# Reshaping a minibinder's interface with a DUF5318 protein

How does a small protein settle against a surface that mixes clustered arginines with acidic side chains, nonpolar patches and exposed backbone? Polar groups give up water on entering an interface and need partners in return, while nonpolar groups need a close fit. That is the problem posed by this site on a DUF5318 domain-containing protein from Actinomycetota.

Target sequence: MAFHPAIAAKDAAAGVGAVDYRLQRRRTLADLKAGKVAPSEVCDAHPELLRVARNCASPSATACPVCAVVGHLSVVHYVFGTRLPASGKLALSEEELDRYLRLTGEFSAYQVEVCSECGWNHLIRRIPLRP

Starting minibinder, 88 residues: QREERLASVSARLPDGRVYRLILYALGEEDEPEDEYDYFLEAQSPNGLSYEILADGSREELEEAVRRLERGETVVLNGVVITPDPARR

Here is the predicted structure of the unmutated complex.
């Protein structure tokens, strides 16, 4: 299932606390390995996410869980909150994320992993950005 | 479901910065521990970013943490991880 900022935007507007998606990720990968879902169902990253992964994202030290190749997987952050676009604002460094800790308002960062080669993509966690 | 922080250690990654490495266990409540997934994650210095460095057996990842605590360099997935000289 492709990550899409619109899915995250509704949760961000509700202002909920930290959420961990790693168990859902584990179940999705288990279903893939068991043949319950096809690779095309999970390697479906949106073209805009792929562009960010290729040009802007922080590379992961771990392999893409589908390709099994280190260097194919990257991590991106999208920030939602007060006076930000409804589709979220890309953050490419911890300095950018740190800025939100000092701003008036409520902010959350959604951490997403994406494979630039096969299109695997999944939410990892939501991080509340507040002091 | 079940998630637990098993260990942590400060260590230097190849970018020269010191990260907190955290060993996690993930599994369902009714699974035996030997069926759990184990991950070593690096928490960035400001605490706002996390990166998975490795997954594997509990024994393998715990030993990596212990080696770093003892001041030994560890290599995981081609990443050279050096001990934090100012461990506190």

All structures and binding outcomes here are computed predictions, and none comes from an experiment. Each trial makes one substitution in the parent sequence, the best design so far, and is judged against it.

## Trial 1: L53N

Binder L53, on strand 4, grazes target A61 and T62. Bearing the L53N substitution, the binder is predicted to bind less strongly. No reliable pose emerges, so it is only an inference that a polar amide suits this spot less well than leucine.

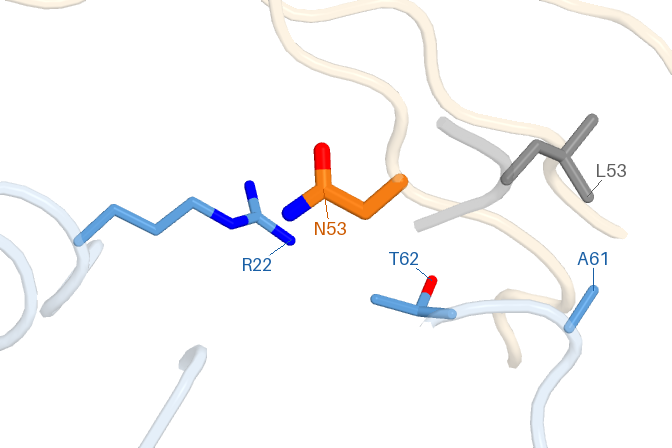
L53N near target R22, A61 and T62, with the old side chain gray, the new one orange and target residues blue. These views use one predicted model apiece and draw its polar contacts as dashes; the description keeps to bonds found in a majority of the models.

## Trial 2: A54I

Next along the strand, binder A54 lightly brushes target T62. A54I is predicted to disfavor binding. Isoleucine finds no lasting contact, and although binder L53 gains a backbone hydrogen bond to target T62, binder N46 loses its bond to the backbone of target E94. The added bulk may shift the interface without contributing to it.

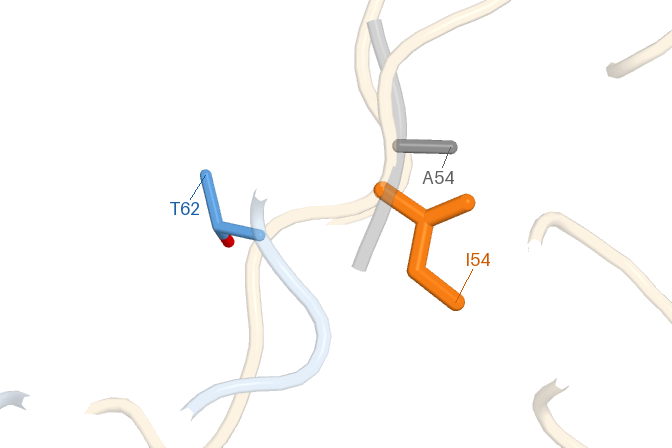
A54I beside target T62.

## Trial 3: L53D

Aspartate replaces binder L53, the leucine that skims target A61 and T62. As modeled, L53D appears to impair binding. The complex cannot be placed with confidence, but the result echoes asparagine and suggests a preference for a nonpolar side chain.

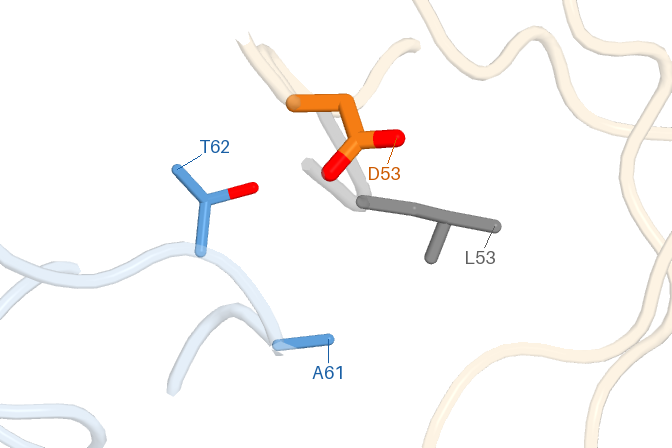
L53D beside target A61 and T62.

## Trial 4: E28L

Binder loop residue E28 forms a salt bridge with target R27. There is reason to expect that E28L makes binding weaker. Losing the charge pair is a possible cause, though the variant has no dependable pose to confirm it. The starting design remains the parent sequence.

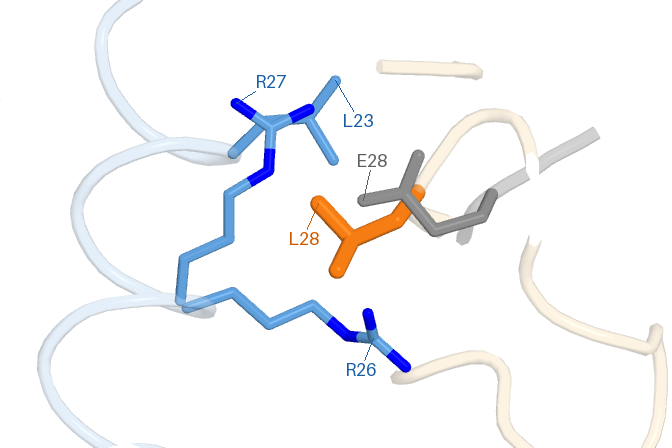
E28L, overlaid on the earlier design's pose, with target L23, R26 and R27.

## Trial 5: E31R

In the same loop, binder E31 pairs with target R26. With the charge-reversing E31R substitution, the binder is predicted to bind more strongly, and this variant becomes the parent sequence.

R31 itself holds no steady contact. Elsewhere, binder L13, D37 and F39 gain packing against target A61, L23 and R22, respectively, while binder E28 and E35 lose their links to target R27 and R26. Releasing the loop may let the binder's strands sit closer.

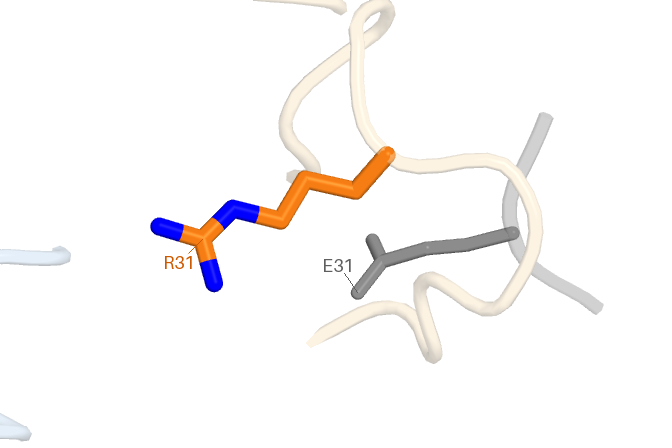
E31R, with the old binder overlaid on the new pose and no target residue near enough to draw.

## Trial 6: R17K

Binder R17, on strand 2, forms a salt bridge with target E94. R17K is predicted to favor binding and is carried forward. Lysine makes no persistent contact, but binder N46 gains a hydrogen bond to target E94. The shorter side chain may leave that glutamate freer to engage the binder's loop.

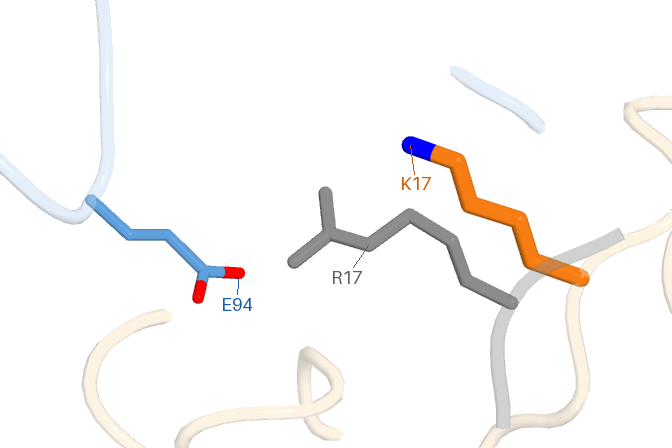
R17K beside target E94.

## Trial 7: Y50G

On strand 4, binder Y50 rests against target R125, and its backbone hydrogen-bonds to target Q111 and R125. What is modeled here is Y50G, and it appears to enhance binding, so it joins the parent sequence.

Glycine keeps the backbone bonds. Binder P45 and N77 gain packing against target E94 and A68, and binder N46 trades a hydrogen bond to target E94 for one to D98, while binder F39 and S44 lose some packing. Removing the ring plausibly lets the neighboring loop settle differently.

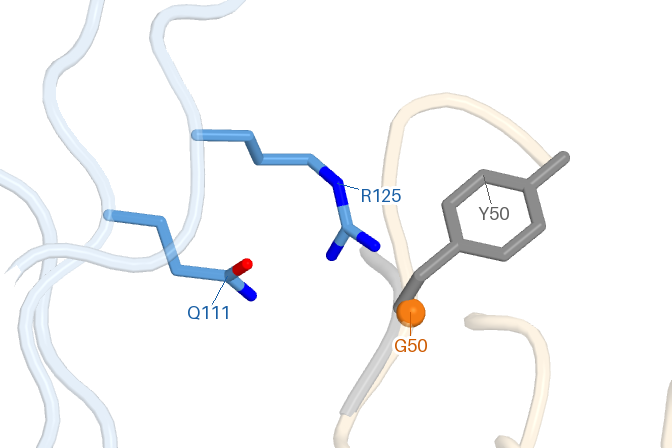
Y50G with target Q111 and R125.

## Trial 8: D15A

Binder loop residue D15 lies against target A61. D15A is expected to make binding much weaker. Alanine holds no stable contact, and binder N77 and V79 lose packing against target A68 and T62, despite gains at binder F39 and E41. Aspartate often stabilizes turns, so it may help organize this side of the interface.

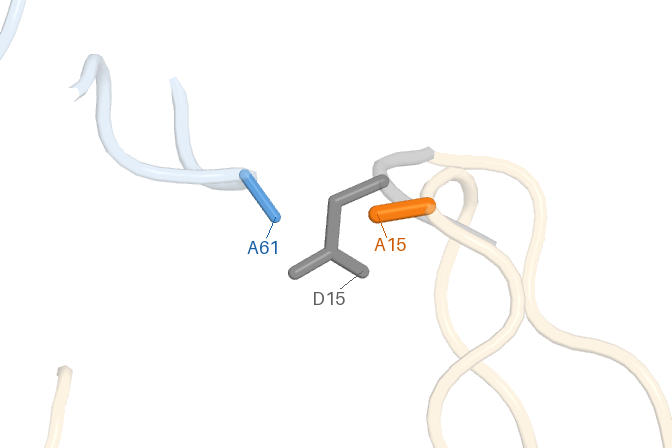
D15A beside target A61.

## Trial 9: G50L

Binder G50 meets target Q111 and R125 through its backbone. Bearing G50L, the binder is predicted to bind with about the same strength, so glycine stays. The backbone bonds persist, binder L48 gains packing against target L97 and D98, and binder N46 switches from target D98 back to E94. The position apparently has room for more than glycine.

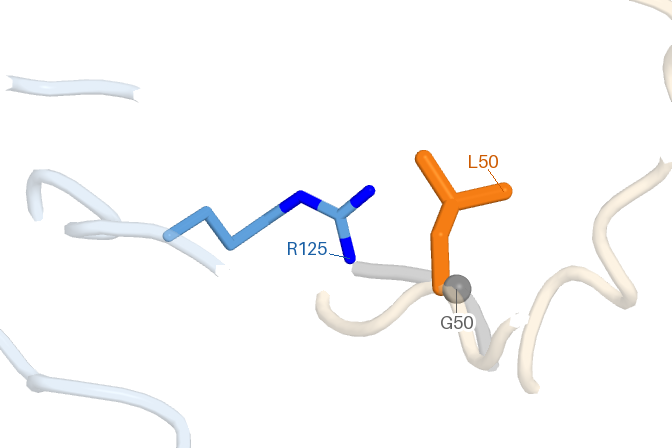
G50L beside target R125.

## Trial 10: G50V

Valine now replaces binder G50, whose backbone bonds to target Q111 and R125. G50V is predicted to disfavor binding. Those bonds survive, but the contacts that binder P45, N46 and N77 gained with glycine disappear.

Since leucine is tolerated, shape seems to matter more than size, and valine branches right beside the backbone. Notably, binder P45 lies against target E94 with glycine or leucine here, but not with tyrosine or valine.

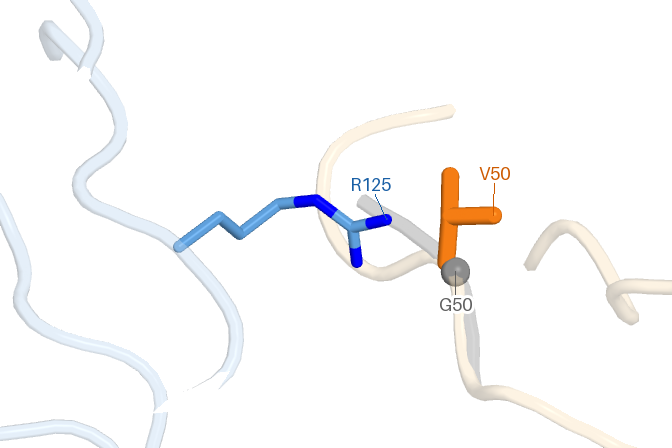
G50V beside target R125.

## Trial 11: E41Y

Binder E41, on strand 3, forms salt bridges with target R22 and R125. In the model, E41Y appears to impair binding. Tyrosine hydrogen-bonds to target Q111 and leans on R125, while losses elsewhere include the salt bridge from binder E3 to target R22. A neutral ring probably cannot replace a negative charge between arginines.

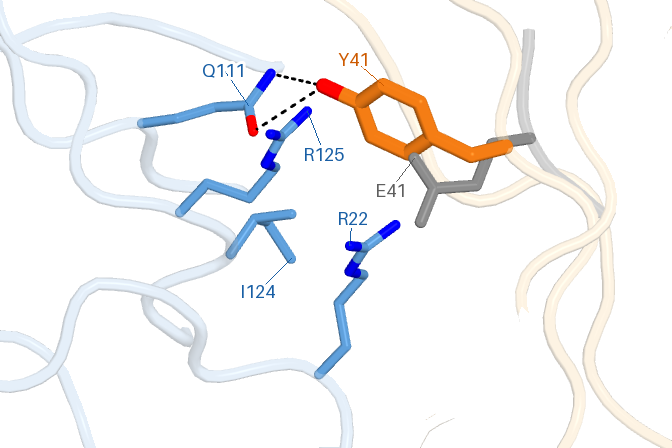
E41Y among target R22, Q111, I124 and R125.

## Trial 12: D55V

Binder D55, on strand 4, pairs with target R26. There is reason to expect that D55V makes binding neither much stronger nor much weaker, and aspartate is retained. Valine only skims target R25 and R26, while binder F39 gains packing against target L23. This salt bridge seems dispensable, perhaps because binder D37 also pairs with target R26.

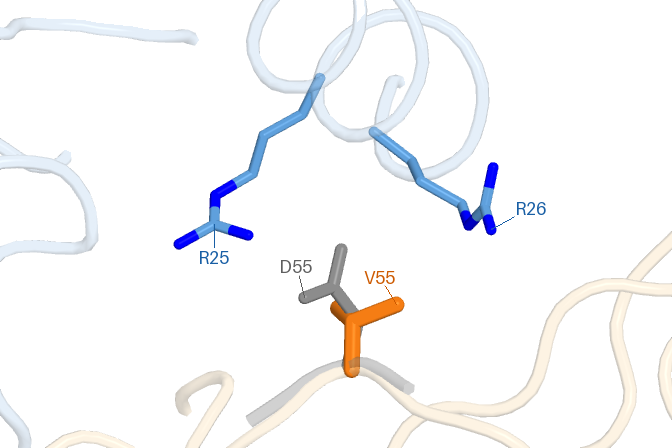
D55V with target R25 and R26.

## Trial 13: F39Y

Binder F39, on strand 3, sits against target R22 and R26. With F39Y, predicted binding strength is essentially unchanged, and phenylalanine stays. Tyrosine still contacts target R22 and hydrogen-bonds to its backbone, but no longer rests on R26. The new bond may merely repay the lost packing and the cost of taking a hydroxyl out of water.

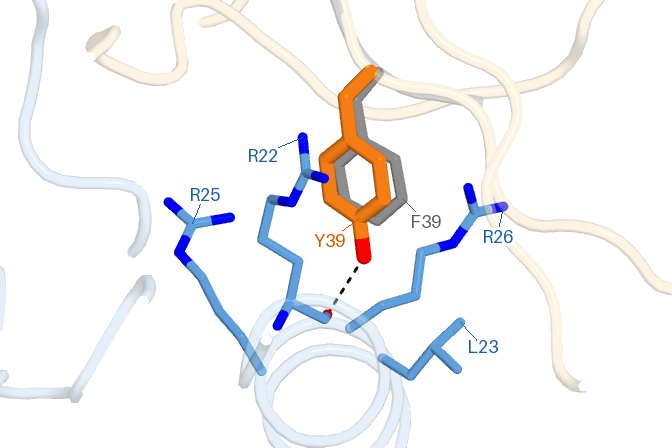
F39Y among target R22, L23, R25 and R26.

## Trial 14: L53D

In the current parent sequence, binder L53 is seated against target T62. In this setting, L53D is predicted to disfavor binding strongly. Aspartate makes only glancing contact with target R22, R25 and T62, and binder P14, D15 and P45 lose packing. It forms no salt bridge with the nearby arginines, so its charge likely offers little in exchange for leucine's nonpolar surface.

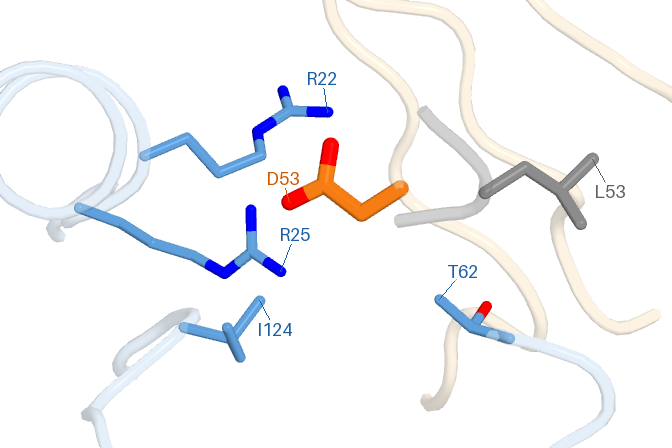
L53D among target R22, R25, T62 and I124.

## Trial 15: D55F

Phenylalanine replaces binder D55, a salt-bridge partner of target R26. As modeled, D55F appears to impair binding. The ring lies against target R22 and R26, while binder F39 loses its packing with target R26 and binder N77 with target A68. Because valine removes the same charge with little effect, competition between the new ring and F39 is the likelier explanation.

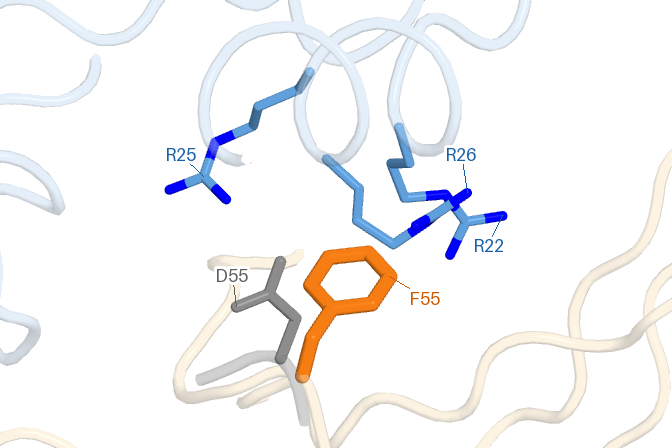
D55F with target R22, R25 and R26.

## Trial 16: E51Q

Binder E51, on strand 4, hydrogen-bonds to target S60 and contacts V75. E51Q is expected to make binding weaker. Glutamine keeps the S60 bond and adds one to the backbone of target A61, but leaves V75. Binder G50 also loses its backbone bond to target R125, and binder N77 its packing against target A68. The amide may draw the strand out of its preferred alignment.

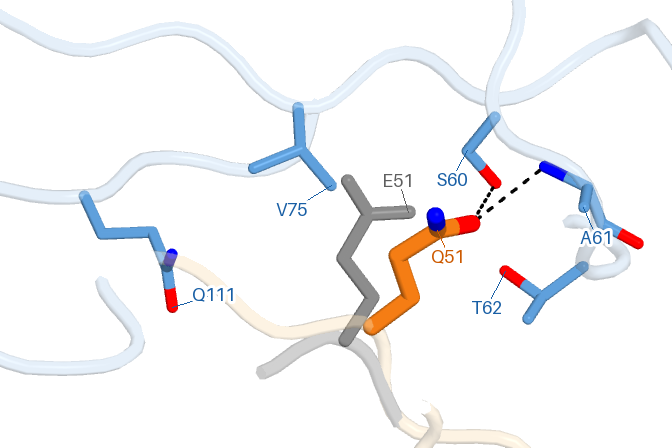
E51Q among target S60, A61, T62, V75 and Q111.

## Trial 17: V79L

On strand 6, binder V79 nestles against target T62, A63 and V70. Bearing V79L, the binder is predicted to bind far less strongly. Leucine only brushes target A61 and T62, and binder P14 and N77 lose contact with target V70 and A68. The longer side chain probably holds this target loop away from the binder.

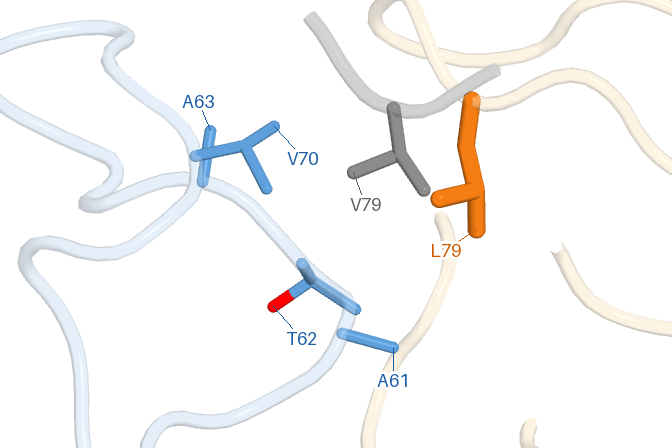
V79L among target A61, T62, A63 and V70.

## Trial 18: E41R

Arginine replaces binder E41, the glutamate bridging target R22 and R125. E41R is predicted to disfavor binding severely. No trustworthy pose is available, but repulsion from those arginines is a reasonable inference, and it agrees with the cost of removing the charge in E41Y.

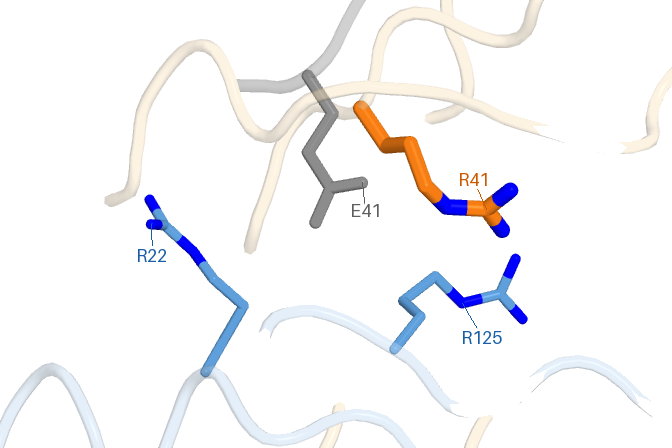
E41R with target R22 and R125.

## The resulting design

The best design carries E31R, R17K and Y50G. It is predicted to bind far better than the start, and its interface is modeled with confidence.

Final sequence: QREERLASVSARLPDGKVYRLILYALGEEDRPEDEYDYFLEAQSPNGLSGEILADGSREELEEAVRRLERGETVVLNGVVITPDPARR

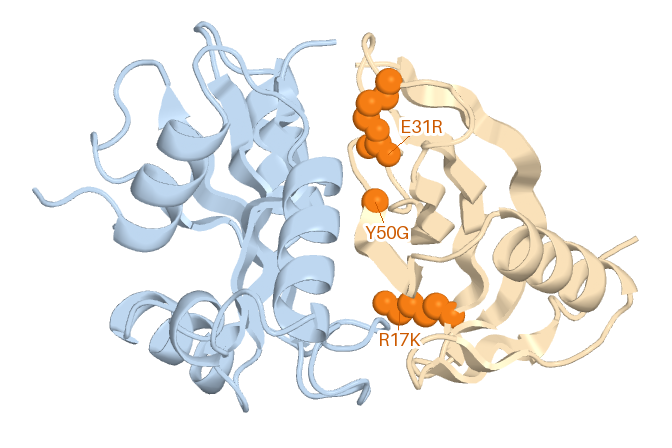
The final complex, with the target pale blue, the binder pale orange and the side chains that differ from the start as orange spheres.

## What this target wants from a binder

The predictions favor an acid at binder position 41, between target R22 and R125, over tyrosine and especially over arginine. Nearby, binder D37 pairs with target R26, and either phenylalanine or tyrosine at binder position 39 covers target R22. Other salt bridges seem less valuable: binder positions 17 and 31 do better with lysine and arginine that make no steady contact, and position 55 accepts valine, though not phenylalanine. At binder position 28, glutamate fares better than leucine.

Along binder strand 4, the models favor backbone hydrogen bonds from position 50 to target Q111 and R125, with glycine or leucine there in preference to tyrosine or valine. They also prefer glutamate to glutamine at 51, leucine to asparagine or aspartate at 53, and alanine to isoleucine at 54.

Against the target loop from A61 to V70, the predictions favor keeping binder D15 and the compact V79. Even modest changes there, to alanine and leucine respectively, carry a large predicted cost.